Interviewer: The target is an HTH merR-type domain-containing protein from Lachnospiraceae: MKIKDVEKQVGISKANIRFYEEEGLIHPARNQENNYREYSESDVEQLREIKKLRLIGIPVQEIKDIYENRLRLYRKHYLTD

The starting design is an antibody Fv: VH: QVQLVQSGAEVKKPGSSVKVSCKASGGTFNMLIASWVRQAPGQGLEWMGWIIPLLDMTNYAQKFQGRVIITADESSNTAYMELNSLKSEDTAVYYCAKIVTLRDSDDPKSETSVIAIWGQGTMVTVSS VL: DIVLTQTPLSLPVSLGDQASISCRSSQSLVDSNGNNRLHWYLQKPGQSPKLLIYKASNRFSGVPDRFSGSGSGTDFTLKISRVEAEDLGVYFCSQFSFSRPETFGAGTKLELK

Here is the predicted structure of the unmutated complex.
């Protein structure tokens, strides 16, 4: 899915989608023929989640904190015991 | 402004469970991010977990992992904290609190989530 | 977990005195945007905690200007310029981030001599 399609489907501006990538909240693949971003269903679902968190007022850095904490808990739960 | 009203005091036996409610008024529930904190008599404050009801997303303190369940009911604007396998050490006042976003300038980067609005507390006494 | 160490644990005062309470963090509380994630609460007897100061130095809505916060990184101070009877109770510092457990100082009881 291209950024234009994501913008329309999710309701997030192209500028904000690129900003969330720059902040490390999403990691879209690059099309090898034209170098355009390609968004997976996982990327789209994460963008929907980010939109909801932004609507309730959570700052972008703190969305990063939420996802970092979720990853640490996953590692602790499955990888250490 | 959101107000948080908690359920009444409870007396429980060891090994039982308690479920404390926290009803929000003056706002929509899906805008509520709730933290649960307890205070044993004469002791400090101890964080238990938070919930983001809009996403049904929870995070628990390690000490309570496996014993605590934090949930929310959007239709009633109520969050719940259930603590299982109660011990005498669980005797405490249990608080729900709302996380709000605060800033000190017009710069959006100054925005910070802060635990700001607290319920009145629910005394839970665990005794044999 | 981040440990917050408050001093003193008990602070006897006369009304009208200046009071000063210290909070030291085991790790820096500055986030990537330069915000100090250190907050101060007052808990009066029989009441829930009330937010006084957020982000080290900012008074919450309705908090009198006799309360001031200062400090950055690991060392923070709450000052009350002229203690009034309504200021008596236990003061807590706290840090909060979605990335780690919330922690609190042990509290400082502000009480009459």
């Amino acid at each position: 899915m291209k950024i234009k399609d994501v913008e329309k489907q999710v309701g997030i501006s192209k500028a904000n989608i690129r900003f969330y990538e720059e902040e490390g909240l999403i990691h879209p693949a690059r099309n090898q023929e034209n170098n355009y971003r390609e968004y997976s269903e996982s990327d789209v679902e994460q963008l929907r989640e980010i939109k909801k968190l932004r609507l309730i007022g959570i700052p972008v850095q703190e969305i990063k904190d939420i996802y970092e904490n979720r990853l640490r808990l996953y590692r602790k739960h499955y990888l250490t015991d | 402004q959101v107000q948080l009203v908690q359920s009444g005091a409870e007396v429980k036996k060891p090994g039982s469970s308690v479920k404390v409610s926290c009803k929000a008024s003056g706002g929509t529930f899906n805008m509520l991010i709730a933290s649960w904190v307890r205070q044993a008599p004469g002791q400090g404050l101890e964080w238990m977990g938070w919930i983001i009801p809009l996403l049904d997303m929870t995070n628990y303190a390690q000490k309570f992992q496996g014993r605590v369940i934090i949930t929310a009911d959007e239709s009633s604007n109520t969050a719940y904290m259930e603590l299982n396998s109660l011990k005498s050490e669980d005797t405490a006042v249990y608080y729900c609190a709302k996380i709000v976003t605060l800033r000190d300038s017009d710069d959006p980067k100054s925005e910070t989530s802060v635990i700001a609005i607290w319920g009145q507390g629910t005394m839970v006494t665990v005794s044999s | 977990d981040i440990v917050l160490t408050q001093t003193p644990l008990s602070l006897p005062v006369s009304l009208g005195d200046q009071a000063s309470i210290s909070c030291r963090s085991s790790q820096s509380l500055v986030d990537s945007n330069g915000n100090n994630r250190l907050h101060w609460y007052l808990q009066k007897p029989g009441q829930s905690p009330k937010l006084l100061i957020y982000k080290a130095s900012n008074r919450f809505s309705g908090v009198p200007d006799r309360f001031s916060g200062s400090g950055s990184g690991t060392d923070f101070t709450l000052k009350i310029s002229r203690v009034e009877a309504e200021d008596l109770g236990v003061y807590f510092c706290s840090q909060f981030s979605f990335s780690r457990p919330e922690t609190f100082g042990a509290g400082t009881k502000l009480e009459l001599k």

How does it sit?

Designer: VH covers a largely hydrophobic patch around target L53, I56, I58 and P59. VL meets the adjoining helix, where VL R37 forms a salt bridge with target E62 and VL F98 lies against I58, E62 and I66. Numbering is sequential along each chain, and antibody residues carry VH or VL. All structures and binding outcomes here are computed, not measured.

Interviewer: Would VL S99M, in CDR-L3, make a stronger or weaker binder?

Designer: Neither; predicted binding is comparable. Serine touches target D65, and methionine also reaches I66, N69 and L73. But the pose shifts and VH S113 loses its hydrogen bonds to target E62, so gains and losses may cancel. The start remains the working design.

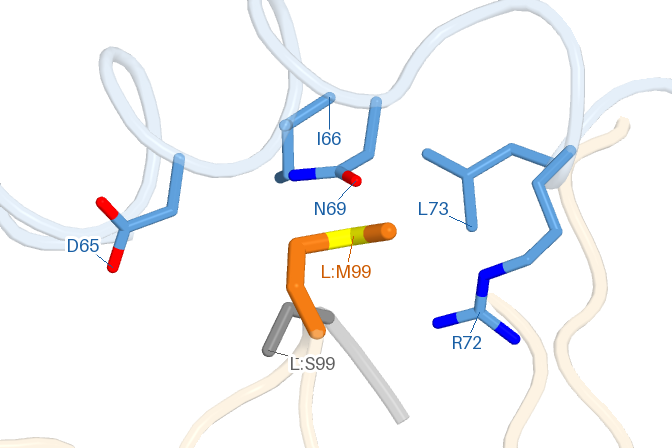
VL S99M near target D65, I66, N69 and L73, with the old side chain gray, the new one orange and target residues blue. Here and below, any dashes link polar atoms that lie close in one sampled model; some don't hold up in repeat predictions, and the text doesn't count them.

Interviewer: Is VH L55Q, in CDR-H2, neutral for binding?

Designer: No, it's predicted to be detrimental, and leucine stays. Leucine rests against target E49, K52 and L53. Glutamine keeps the latter two and hydrogen-bonds to the E49 backbone, which probably doesn't repay putting a polar amide against L53.

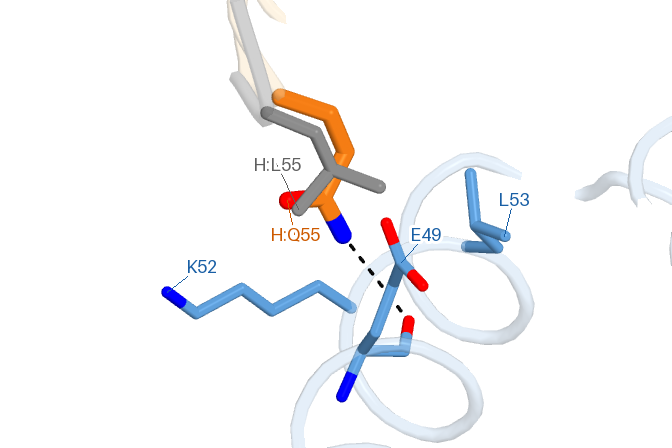
VH L55Q beside target E49, K52 and L53.

Interviewer: Characterise the effect of VL R37Y, in CDR-L1.

Designer: Unfavourable: modelled binding suffers, so arginine remains. Uncharged tyrosine cannot replace the salt bridge and only grazes target E62. VL S32 also loses its hydrogen bond to target Q61.

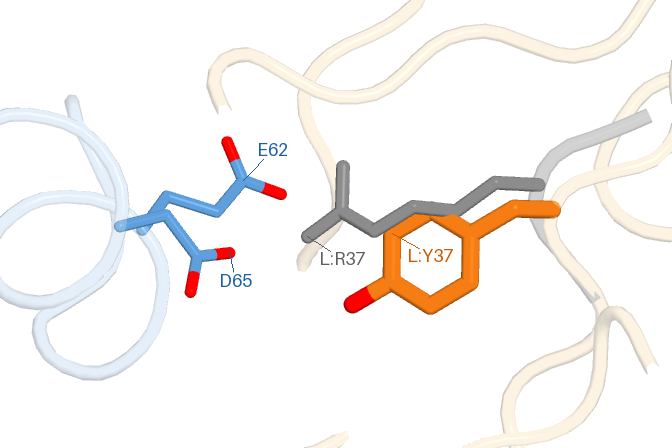
VL R37Y with target E62 and D65.

Interviewer: Would VH L55I strengthen or weaken binding?

Designer: Strengthen it, by prediction, and it joins the working design. Isoleucine keeps target E49 and L53 but gives up K52. Its branched shape may fit better, though the contacts alone don't explain the gain.

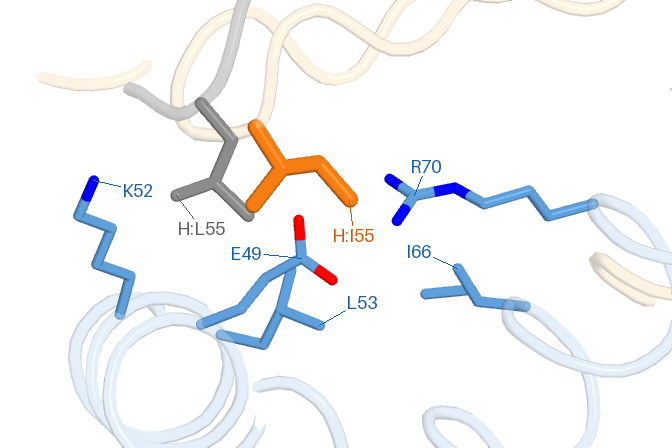
VH L55I near target E49, K52 and L53.

Interviewer: Is VH W50M, in CDR-H2, a neutral mutation?

Designer: No, it's computed to be harmful, and we keep tryptophan. The ring only brushes target N69, and methionine makes no lasting contact. That small difference explains little; perhaps the ring supports neighbouring loops.

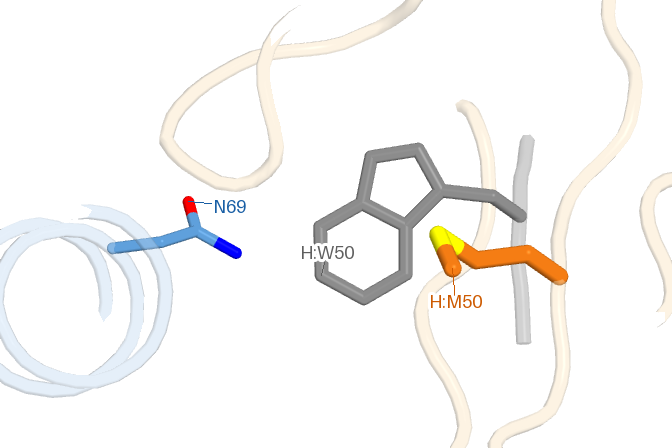
VH W50M with target N69.

Interviewer: What is the effect of VH W50Y together with VL F98Q, in CDR-L3?

Designer: Very unfavourable: predicted binding falls sharply, and both are dropped. Tyrosine loses the faint touch on target N69. Phenylalanine lies against target E62, D65 and I66, with a backbone hydrogen bond to N69; glutamine offers only a hydrogen bond to E62. VH I52 and VH M57 also lose target I66 and R70, respectively. Lost packing is a plausible cause, but neither mutation can be singled out.

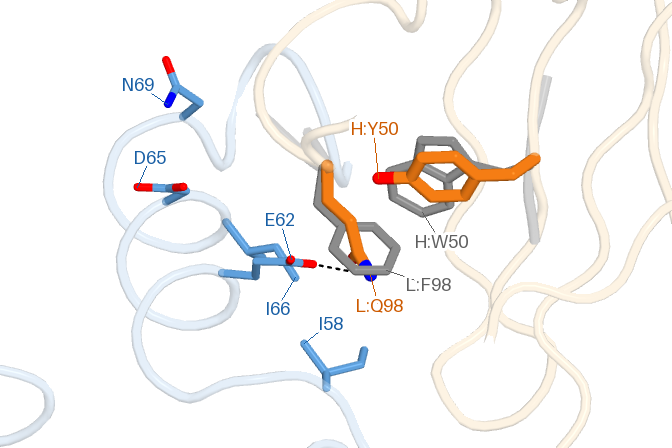
VL F98Q and VH W50Y with target I58, E62, D65, I66 and N69.

Interviewer: Would VH I55W with VL F98L bind more strongly or more weakly?

Designer: Far more weakly in the prediction, so neither is kept. Tryptophan holds target L53 but trades E49 for Y78. Leucine contacts target I58 and E62, losing D65, I66 and N69. The pose shifts, and VH I52 and VH M57 again lose their partners. Extra bulk at one site, a missing ring at the other, or both could be responsible.

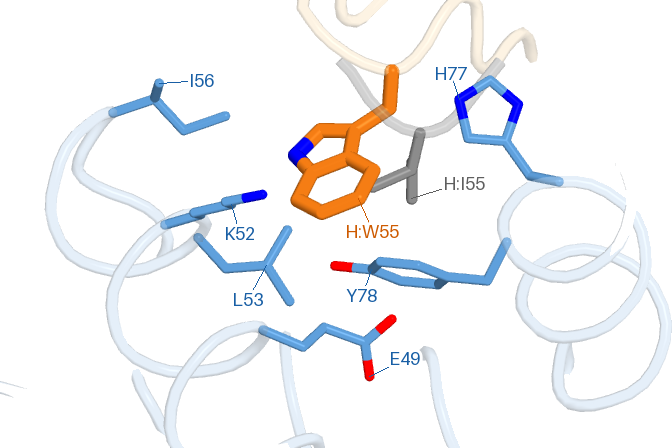
VH I55W near target E49, L53 and Y78, with the old binder laid onto the new pose.

Interviewer: Is VL S97T, in CDR-L3, neutral?

Designer: Yes, it's predicted to be, and serine stays. Both residues just skim target D65, so the added methyl seems to have little to do.

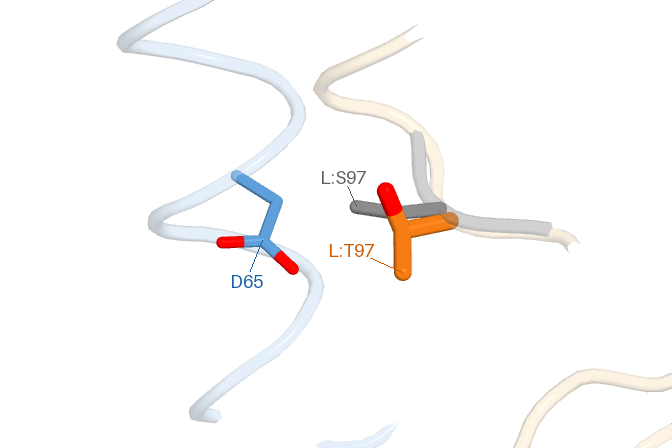
VL S97T beside target D65.

Interviewer: How does VH N59F, in CDR-H2, affect binding?

Designer: Favourably: computed binding improves, and we carry it forward. Asparagine touches target L73, while phenylalanine covers both L73 and N69. The broad nonpolar ring probably suits that leucine better, even though VL F98 loses contact with target D65.

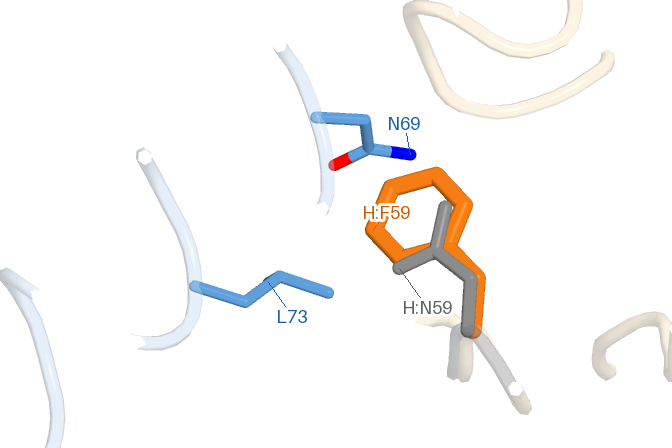
VH N59F against target N69 and L73.

Interviewer: Stronger or weaker with VL S32T, in CDR-L1?

Designer: Neither; predicted binding is similar, and serine remains. Threonine loses the hydrogen bond to target Q61 and finds no steady replacement, suggesting that this bond contributes little.

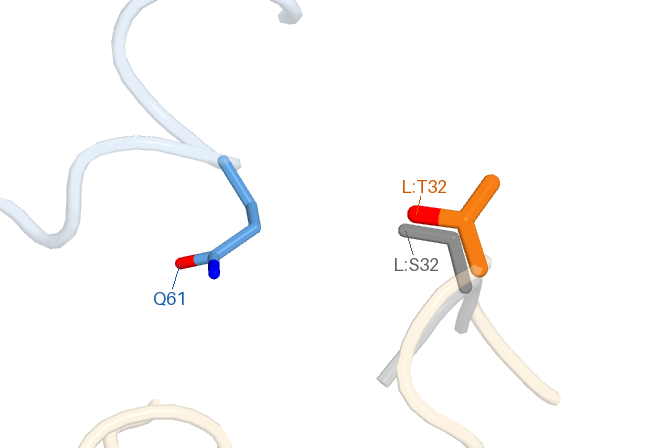
VL S32T with target Q61.

Interviewer: Is the pair VH L32H, in CDR-H1, and VH T101V, in CDR-H3, neutral?

Designer: No, it's predicted to be beneficial, and both enter the working design. Histidine reaches target I56, where leucine had no stable contact. Valine gives up threonine's hydrogen bond to the target G57 backbone, keeps P59 and adds I58, which VL F98 releases. Better coverage of this hydrophobic stretch may explain it, but the credit belongs to the pair.

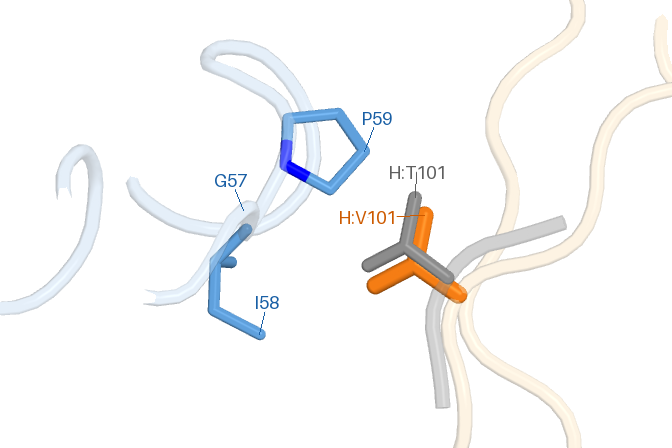
VH T101V beside target G57, I58 and P59.

Interviewer: Characterise the effect of VH I52Q, in CDR-H2.

Designer: Strongly unfavourable: modelled binding suffers badly, so isoleucine stays. It sits against target I66, whereas glutamine touches L53 instead. VH I55 gains a backbone hydrogen bond to target R70, and VH E111 loses target P59. An amide among these nonpolar side chains is probably costly.

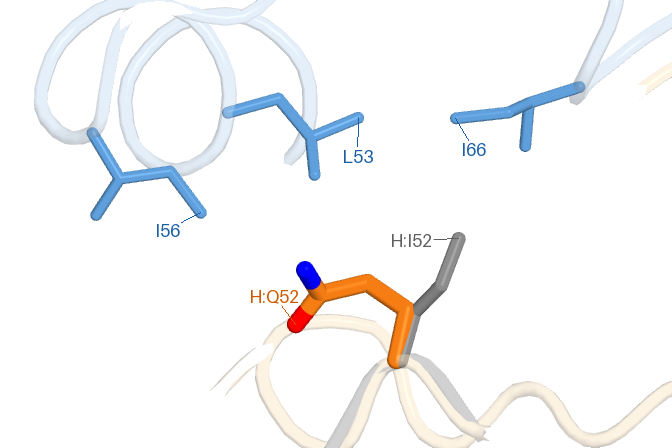
VH I52Q among target L53, I56 and I66.

Interviewer: Would VH I52L be stronger or weaker?

Designer: Neither, by prediction, and it isn't adopted. Leucine preserves the contact with target I66, although VH V101 loses target I58. Hydrophobic character seems to matter more here than exact branching.

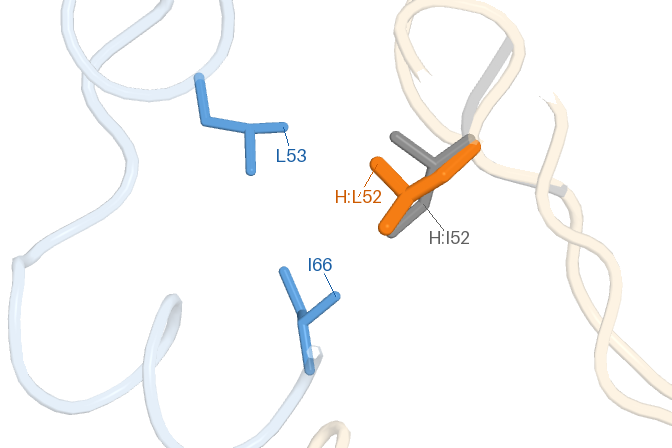
VH I52L near target L53 and I66.

Interviewer: Is VL S99D neutral for binding?

Designer: Yes, neutral in the prediction, and we keep serine. Both touch target D65 and make a backbone hydrogen bond to R72. Aspartate brings its charge near target D65 and E68 without evident cost. Since methionine is tolerated too, this position looks permissive.

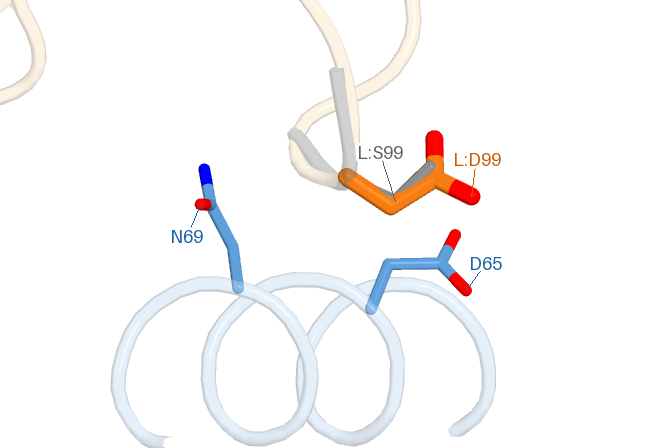
VL S99D with target D65 and N69.

Interviewer: What does VH V101N do to binding?

Designer: Predicted binding suffers, so valine remains. Asparagine restores a hydrogen bond to the target G57 backbone but abandons I58 and P59, and VH L54 loses target K52. Nonpolar packing appears to be worth more here than that bond.

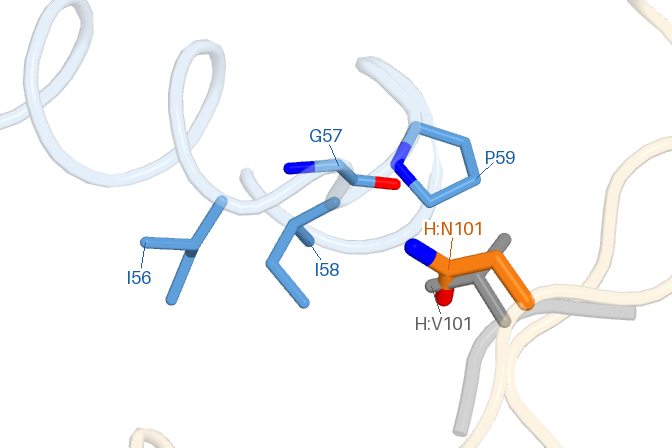
VH V101N beside target I56, G57, I58 and P59.

Interviewer: Would VL E102A, in CDR-L3, strengthen or weaken binding?

Designer: Neither; computed binding is comparable, and glutamate stays. Neither residue holds any contact with the target, which probably explains why removing the charge matters little.

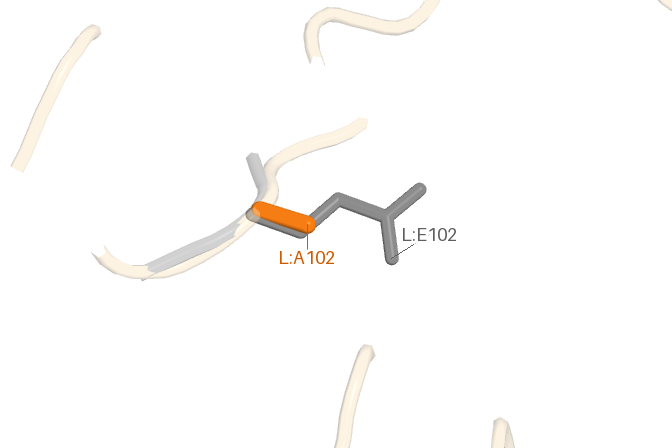
VL E102A, with no target residue close enough to be drawn.

Interviewer: Which design comes out best overall?

Designer: The one carrying VH L32H, L55I, N59F and T101V, with VL unchanged. It is predicted to bind far better than the start, with a confidently modelled interface. Its sequence is: VH: QVQLVQSGAEVKKPGSSVKVSCKASGGTFNMHIASWVRQAPGQGLEWMGWIIPLIDMTFYAQKFQGRVIITADESSNTAYMELNSLKSEDTAVYYCAKIVVLRDSDDPKSETSVIAIWGQGTMVTVSS VL: DIVLTQTPLSLPVSLGDQASISCRSSQSLVDSNGNNRLHWYLQKPGQSPKLLIYKASNRFSGVPDRFSGSGSGTDFTLKISRVEAEDLGVYFCSQFSFSRPETFGAGTKLELK

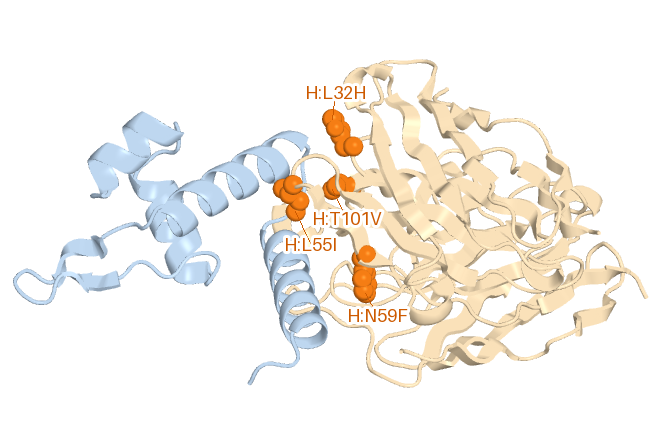
The final complex, with the target pale blue, the binder pale orange and side chains that differ from the start as orange spheres.

Interviewer: What does this target want from a binder?

Designer: The predictions favour well-fitted nonpolar side chains on its hydrophobic surface: isoleucine or leucine at VH 52 against target I66, isoleucine at VH 55 against L53, phenylalanine at VH 59 over N69 and L73, and valine at VH 101 on I58 and P59, alongside VH H32 on I56. They also favour keeping VL R37 paired with target E62, and tryptophan at VH 50. VL F98 looks worth retaining, though it is only ever replaced alongside another mutation.

VL 32, 97, 99 and 102 tolerate the substitutions tried, without predicted gain. Avoid polar amides at VH 52, 55 and 101: each weakens predicted binding, even when a new hydrogen bond appears.